# Fitting a minibinder to a Brevibacillus PH domain protein

A lone arginine carries the only charged side chain in a site otherwise rich in leucines. The site belongs to our target, a Pleckstrin Homology (PH) domain-containing protein from Brevibacillus.

Target sequence, possibly one domain of the protein: MGRSVHFGKTDFTLRLTGLHTFLALKSTITLPYQSIKHVEVGSFVPPKWMLRMPGTSLSPLNIYEGSFQYKNEWYFLSFTQTDSLLILEVEGHVKYQHVIVQLENPTEVAATLRKYVRQQKAP

Starting binder: EHEVVRRFRRAMRDMAESEDDEEVKELFEEAGENVGDSLEELLDENDDDEAEEYYARNAEPFAREIADLIRRKVRERRQ

Structure prediction before any mutation:
Amino acid sequence: MGRSVHFGKTDFTLRLTGLHTFLALKSTITLPYQSIKHVEVGSFVPPKWMLRMPGTSLSPLNIYEGSFQYKNEWYFLSFTQTDSLLILEVEGHVKYQHVIVQLENPTEVAATLRKYVRQQKAP
Amino acid sequence: EHEVVRRFRRAMRDMAESEDDEEVKELFEEAGENVGDSLEELLDENDDDEAEEYYARNAEPFAREIADLIRRKVRERRQ
């Protein structure tokens, strides 16, 4: 409970509930599959001096929730650990270039998401 | 300042005052400040009664959940 995903016909949606919504100050992020350029499961350590706009961070504990900006790129972060994160590179979205989220089953989500992204690029 | 933000900061401060572990106490205080500032900014940007009601309903429960998360993360880091 707290972070879930939905695979629509043309969009991937991340939904936050409970504490994550409270900390992120946002309950949903919707990304058209055509905007998703790279899908990875891996580690992410936030850069120093990342601006909170708006977001919540407690960096000694690797807690990041919400919207952040670094070097003129917008990040949506939602995680409390730096490993095993779903990492999305996004182009053409109205706001975010990076979406990085902790999920219970990131490898399965990544595989499914890659399938939908491939289908949008075919034929 | 919005009333829910004052309630949230108060709850984090009260828990910090009761906390024996000095690092955990400092993190509770930092959380009260950082989350409180962010919530105030969000509520200032959004004149949405449903959002304000949601936060007002959950200020103290979420402060307790944040405290529990902080305690768990500190414990994990010390291992």
């Amino acid at each position: 409970m707290g972070r879930s995903v939905h695979f629509g016909k043309t969009d991937f949606t991340l939904r936050l509930t409970g504490l994550h919504t409270f900390l992120a100050l946002k309950s949903t992020i919707t990304l058209p599959y055509q905007s998703i350029k790279h899908v990875e499961v891996g580690s992410f350590v936030p850069p120093k001096w990342m601006l909170r706009m708006p977001g919540t961070s407690l960096s000694p504990l690797n807690i990041y929730e919400g919207s952040f900006q670094y070097k003129n790129e917008w990040y949506f972060l939602s995680f409390t650990q730096t490993d095993s994160l779903l990492i999305l590179e996004v182009e053409g979205h109205v706001k975010y270039q990076h979406v990085i989220v902790q999920l219970e089953n990131p490898t399965e989500v990544a595989a499914t998401l890659r399938k939908y992204v491939r289908q949008q690029k075919a034929p | 300042e919005h009333e829910v933000v004052r309630r949230f900061r108060r709850a984090m401060r009260d828990m910090a005052e009761s906390e024996d572990d000095e690092e955990v106490k400092e993190l509770f205080e930092e959380a009260g400040e950082n989350v409180g500032d962010s919530l105030e900014e969000l509520l200032d940007e959004n004149d949405d009664d449903e959002a304000e009601e949601y936060y007002a309903r959950n200020a103290e429960p979420f402060a307790r959940e944040i405290a529990d998360l902080i305690r768990r993360k500190v414990r994990e880091r010390r291992q």

The 79-residue minibinder meets the target mainly through its second and third helices. All structures and outcomes here are computer predictions of binding, not measurements. Each mutant is made from the current lead and compared with it, beginning with the starting binder.

## E30I

Glu30, on binder helix 2, rests against target Leu58. Would a nonpolar isoleucine suit that neighbor better?

Result: Predicted affinity is about the same, and the edit is not kept. Ile30 only grazes Leu58, so its hydrophobic surface probably goes unused.

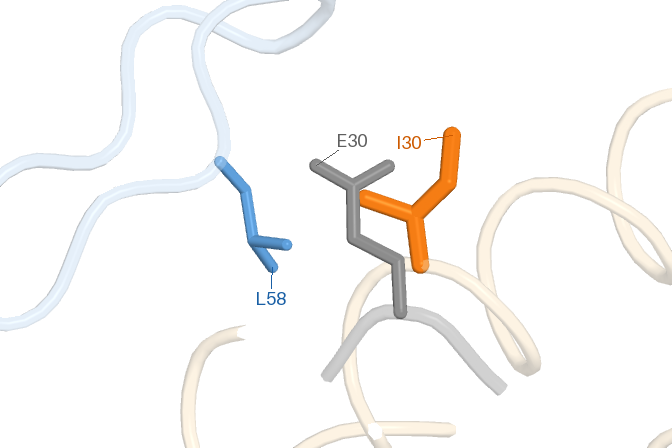
E30I beside target Leu58, with the old side chain gray, the new one orange and the target's residues blue. These views use one predicted model apiece and draw its polar contacts as dashes; some don't hold up in repeat predictions, and the text doesn't count them.

## V74I

Val74, on binder helix 3, hardly reaches target Leu61. What does isoleucine's extra carbon do?

Result: The mutant scores level with the current lead, and valine stays. Ile74 does settle against Leu61, but the contact appears to add little.

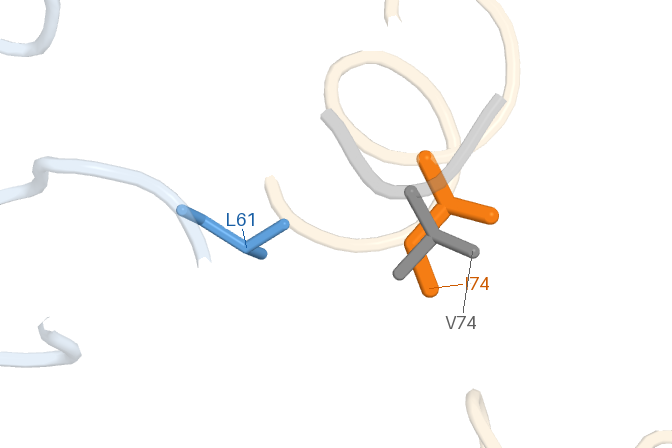
V74I next to target Leu61.

## S38D

Ser38, on binder helix 2, hydrogen-bonds to target Arg52 and the backbone of Gly55. How does a negatively charged aspartate fare here?

Result: The edit is expected to reduce affinity. Asp38 forms a salt bridge with Arg52 but loses the Gly55 bond. The charge pair may not repay that loss and the cost of stripping water from a carboxylate.

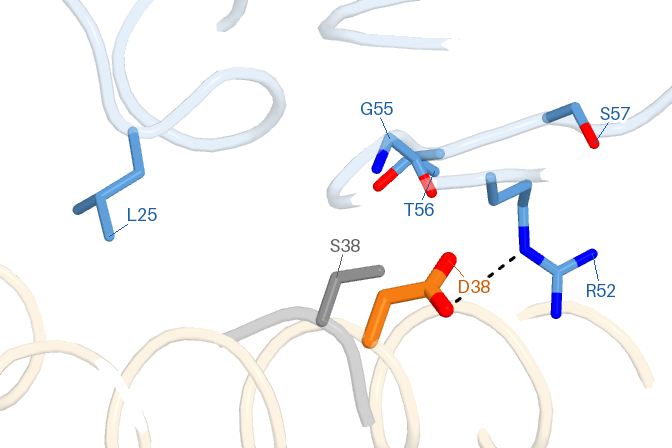
S38D with target Leu25, Arg52 and Gly55.

## L27W and I70F

Binder Leu27 on helix 2 touches target Leu61, while Ile70 on helix 3 touches Leu58 and Leu61. Can two aromatic rings take their places?

Result: The predicted loss is large. The binder cannot be placed reliably, so its new contacts are unknown. Crowding is plausible, though neither edit can be singled out.

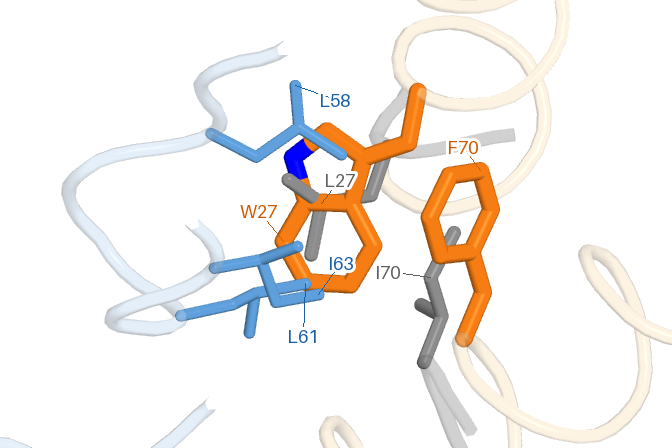
L27W and I70F around target Leu58, Leu61 and Ile63.

## N34Q

Asn34, on binder helix 2, hydrogen-bonds to the backbone of target Ser57. What happens when glutamine holds the same amide one carbon farther out?

Result: A predicted gain makes this mutant the current lead. Gln34 keeps the Ser57 bond, lies against target Arg52 and hydrogen-bonds to it too. The added reach seems to outweigh a lost contact between binder Leu39 and target Phe22.

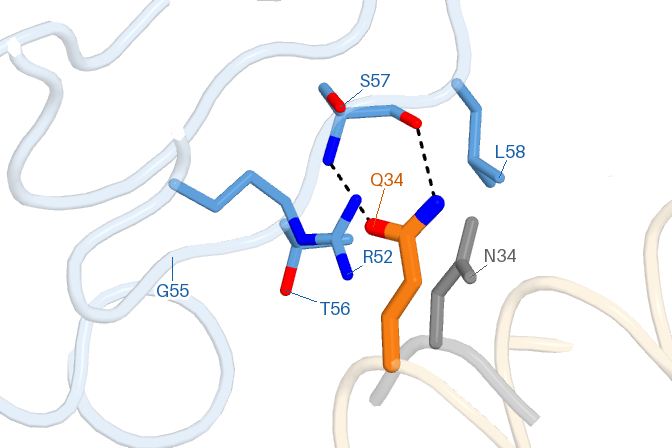
N34Q near target Arg52 and Ser57.

## F62L and E65I

On binder helix 3, Phe62 covers target Gly18, Leu19 and Phe22, and Glu65 leans on Leu19. How do two aliphatic replacements compare?

Result: The pair scores far below the current lead. Ile65 still meets Leu19, but Leu62 reaches only Phe22, and binder Gln34 loses its hydrogen bond to target Arg52. Removing the broad ring is a likely cause, although the edits are not tested separately.

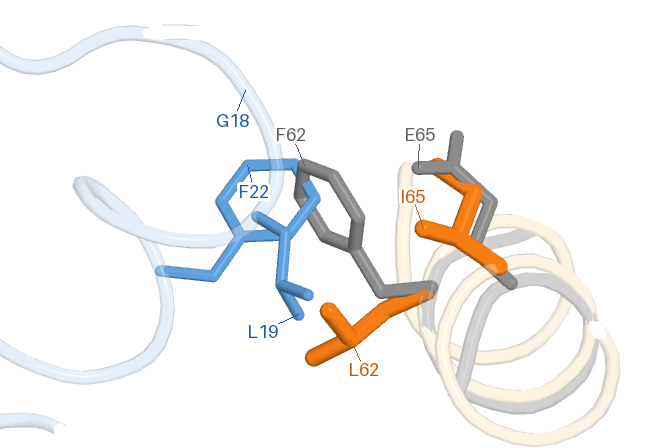
F62L and E65I with target Gly18, Leu19 and Phe22.

## V35E

In the current lead, Val35 on helix 2 sits against target Phe22 and Thr56. Does glutamate suit this mix of nonpolar and polar neighbors?

Result: The calculation disfavors it. Glu35 hydrogen-bonds to Thr56 and touches target Phe22 and Leu23, and further contacts appear elsewhere. Burying a charge among oily side chains probably costs more than these return.

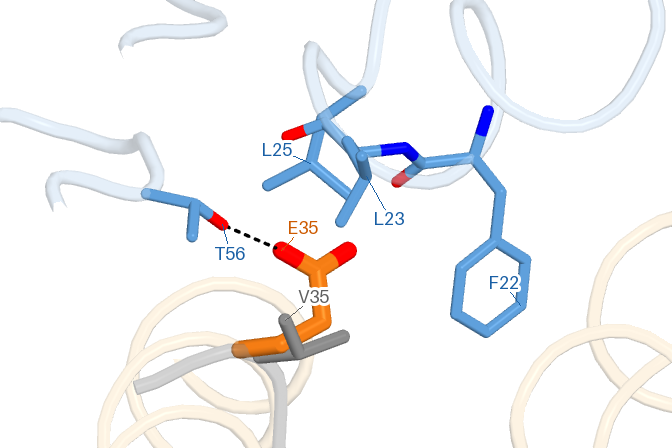
V35E among target Phe22, Leu23, Leu25 and Thr56.

## F8V and Q34F

Phe8, on binder helix 1, contacts target Phe22, while Gln34 bonds to target Arg52 and Ser57. What if the first position gives up a ring and the second acquires one?

Result: Affinity is predicted to fall. Val8 scarcely reaches Phe22, and Phe34 lies on target Arg52, Thr56 and Ser57 without the amide's hydrogen bonds. Either edit could be responsible, and new bonds from binder Tyr55 to the target backbone apparently fail to compensate.

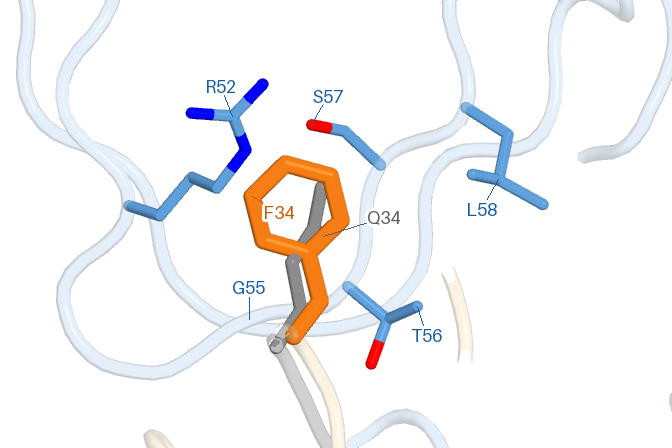
Q34F beside target Arg52, Thr56 and Ser57.

## S38A

Binder Ser38 now rests against target Leu25. Does its hydroxyl matter?

Result: The calculation has no clear preference, so serine remains. Ala38 only brushes target Leu25, Pro54 and Gly55, and binder Gln34 loses its hydrogen bond to target Arg52. Neither the hydroxyl nor that bond seems essential here.

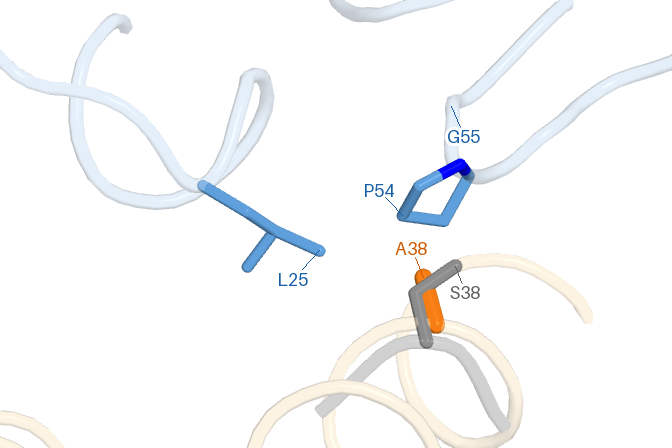
S38A with target Leu25, Pro54 and Gly55.

## Y54W

Tyr54, on binder helix 3, makes only glancing contact with target Gly18. What would the larger rings of tryptophan offer?

Result: Expected affinity hardly moves, and tyrosine stays. Trp54 reaches target Thr21 and Phe22, and binder Lys73 picks up target Ile63. The contacts do not explain why this brings no benefit.

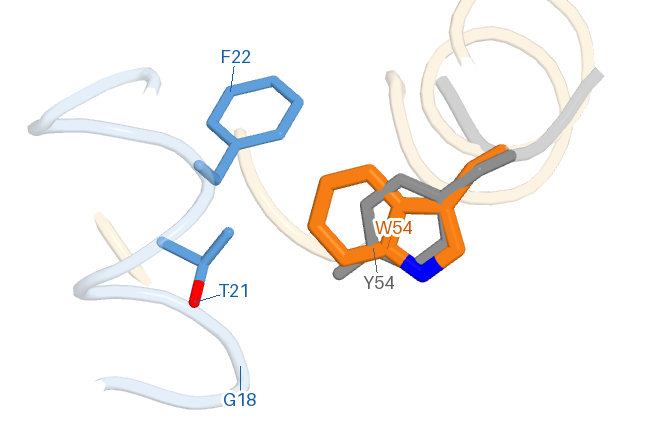
Y54W near target Gly18, Thr21 and Phe22.

## S38F

Binder Ser38 offers little nonpolar surface to target Leu25. Is phenylalanine a better partner?

Result: It is strongly disfavored by the calculation. Phe38 contacts target Leu23, Pro54 and Gly55, but binder Gln34 loses both its packing against Arg52 and its bond to Ser57. Despite gains elsewhere, the ring probably pushes this part of helix 2 out of position.

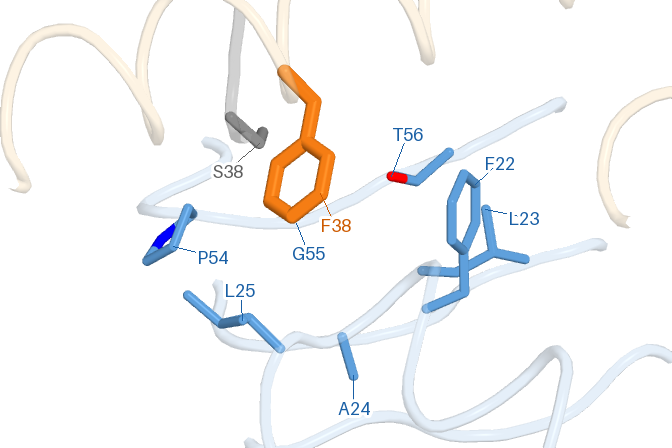
S38F among target Leu23, Leu25, Pro54 and Gly55.

## S38V

Valine is nonpolar but compact. How does it do in place of binder Ser38, against target Leu25?

Result: This mutant scores below the current lead. Val38 touches target Leu25, Pro54 and Gly55, and other contacts form, but binder Gln34 loses its Arg52 hydrogen bond and binder Glu65 leaves target Leu19. Branching close to the backbone may alter how the binder sits.

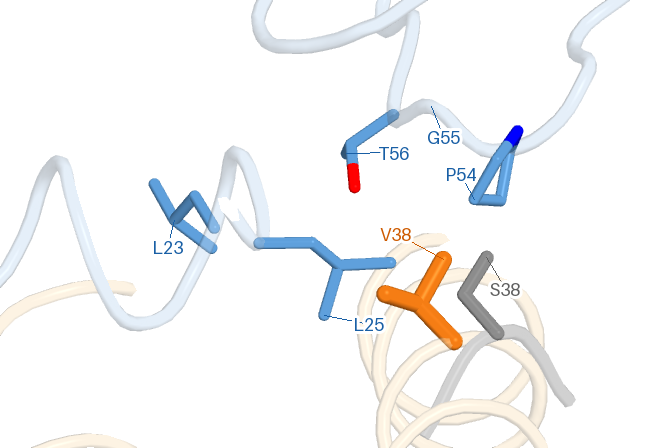
S38V beside target Leu25, Pro54 and Gly55.

## S38N

Asparagine resembles aspartate in size but is neutral and can donate hydrogen bonds. What happens when it replaces binder Ser38 beside target Leu25?

Result: The edit is expected to enhance affinity and joins N34Q in the current lead. Asn38 fits against target Leu25 and Pro54 and bonds to the Gly55 backbone. Binder Leu39 regains target Phe22, while binder Val35 leaves target Thr56. The likely advantage is packing combined with a backbone bond, which none of the other replacements here achieves.

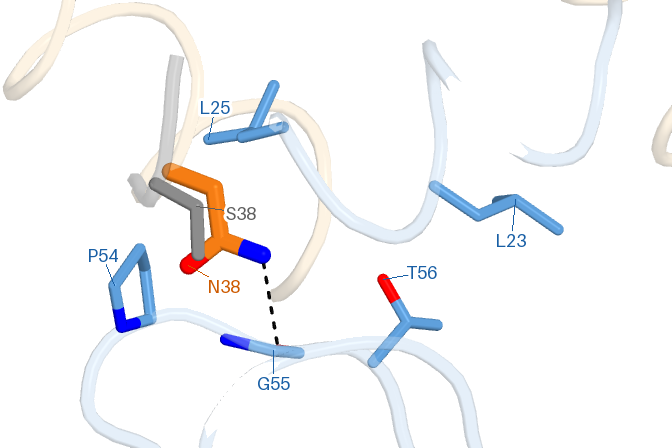
S38N with target Leu25, Pro54 and Gly55.

## L69F

Leu69, on binder helix 3, meets target Ile63. Would a phenylalanine serve this hydrophobic patch better?

Result: The outcome is a predicted loss. Phe69 spans target Leu19, Leu23 and Ile63, but binder Phe62 and Glu65 lose Leu19, and binder Ile70 loses target Leu61. The ring seems to gain its contacts at its neighbors' expense.

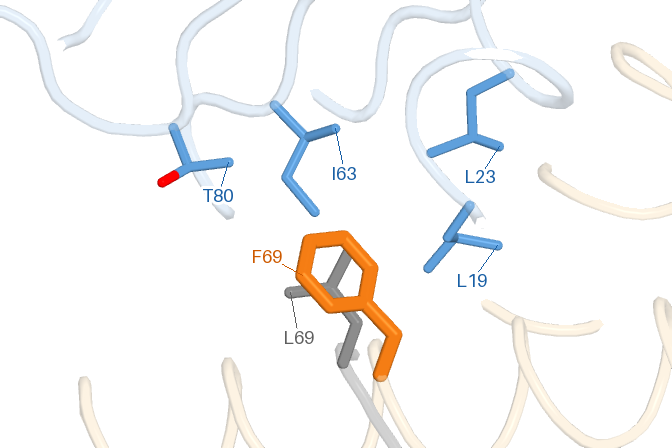
L69F among target Leu19, Leu23, Ile63 and Thr80.

## L39T

Leu39, on binder helix 2, lies against target Phe22. What follows from a smaller, more polar threonine?

Result: Predicted binding is essentially unchanged, and the edit is set aside. Thr39 just skims target Phe22 and Leu25, and binder Leu42 loses Leu25. Leucine at position 39 appears dispensable.

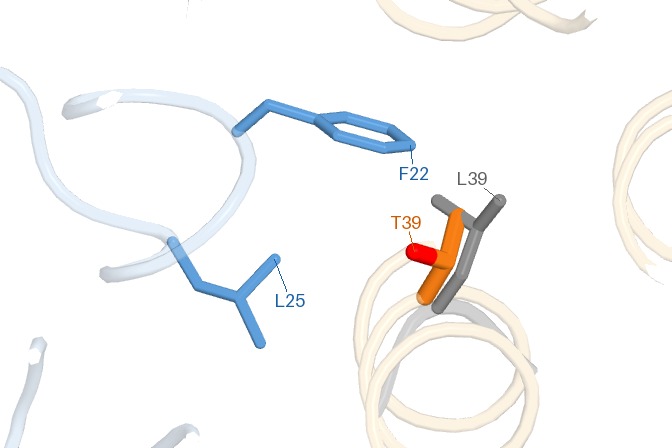
L39T near target Phe22 and Leu25.

## L39V and L42Y

Binder Leu39 touches target Phe22, and Leu42, a helical turn away, touches target Leu25. What if the first shrinks while the second becomes aromatic?

Result: The mutant scores far above the current lead and replaces it. Val39 and Tyr42 keep the same partners, but the surroundings shift. Binder Val35 gains target Leu23 and Thr56, and binder Tyr55 gains Leu25, while binder Asn38 loses Leu25 and binder Ile66 loses Phe22. The pair may seat the helices more snugly, though neither edit can take the credit alone.

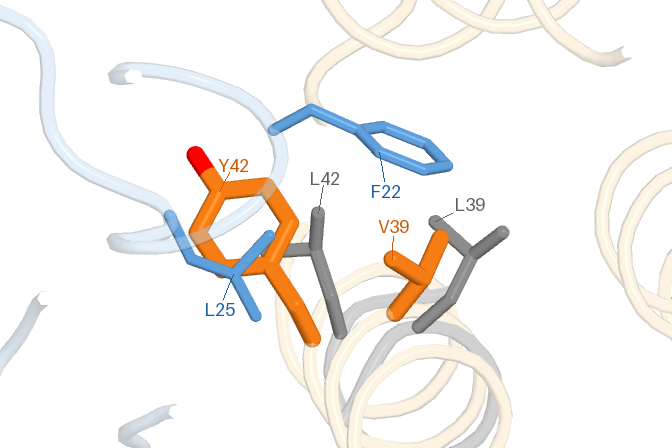
L39V and L42Y with target Phe22 and Leu25.

## I66F

Ile66, on binder helix 3, contacts target Leu19 and Leu23. How does phenylalanine compare?

Result: The two score about equally, so isoleucine is retained. Phe66 adds target Thr56, Leu58 and Ile63 to those partners, but binder Ala31 loses Leu58. Gains and costs may cancel.

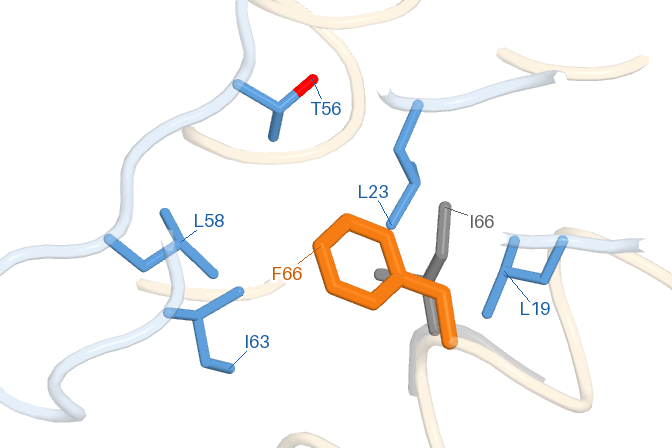
I66F among target Leu19, Leu23, Thr56, Leu58 and Ile63.

## Q34N and V39I

Binder Gln34 engages target Arg52 and Ser57, and binder Val39 touches target Phe22. What comes of removing a carbon from the first and adding one to the second?

Result: The pair is expected to reduce affinity sharply. Asn34 and Ile39 preserve the same interactions, so the contacts do not explain the drop. The earlier preference for glutamine points toward position 34, but Ile39 may contribute too.

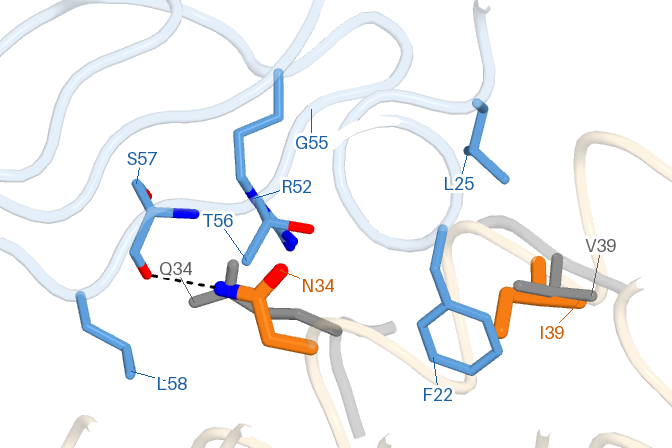
Q34N and V39I with target Phe22, Arg52 and Ser57.

## The final design

The best design carries N34Q, S38N, L39V and L42Y. It scores far above the starting binder, and its interface is predicted with confidence.

Final sequence: EHEVVRRFRRAMRDMAESEDDEEVKELFEEAGEQVGDNVEEYLDENDDDEAEEYYARNAEPFAREIADLIRRKVRERRQ

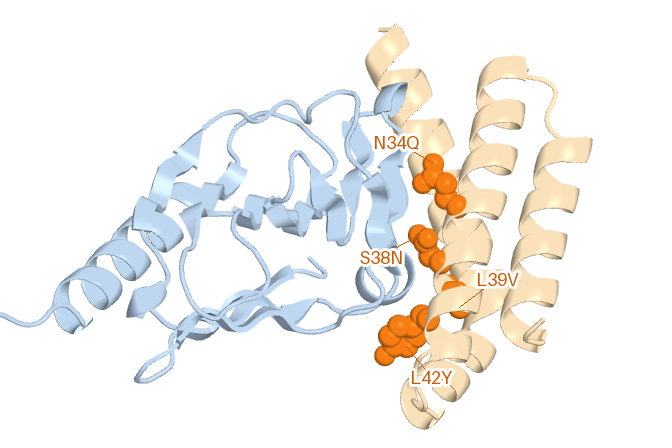
The final complex, with the target pale blue, the binder pale orange and side chains that differ from the start as orange spheres.

## What this target wants from a binder

Along the target strand, the predictions favor neutral amides on binder helix 2: glutamine at 34 for Arg52 and the Ser57 backbone, and asparagine at 38 for Pro54 and the Gly55 backbone. Around target Phe22, Leu23 and Leu25, they favor a compact, nonpolar Val35 and the combination of Val39 with Tyr42.

The remaining interface is mostly hydrophobic. Binder Phe8, Tyr55 and Phe62 gather around target Phe22, binder Ile66 and Leu69 cover target Leu19, Leu23 and Ile63, and binder Leu27 and Ile70 meet target Leu61.

The predictions disfavor acidic residues at binder positions 35 and 38, valine or phenylalanine at 38, and phenylalanine at 69. Double mutants also suggest caution about removing the rings at 8 and 62 or adding rings at 27 and 70. Extra contacts from positions 54, 66 and 74 bring no clear predicted gain, so judge a larger side chain by the fit of the whole interface.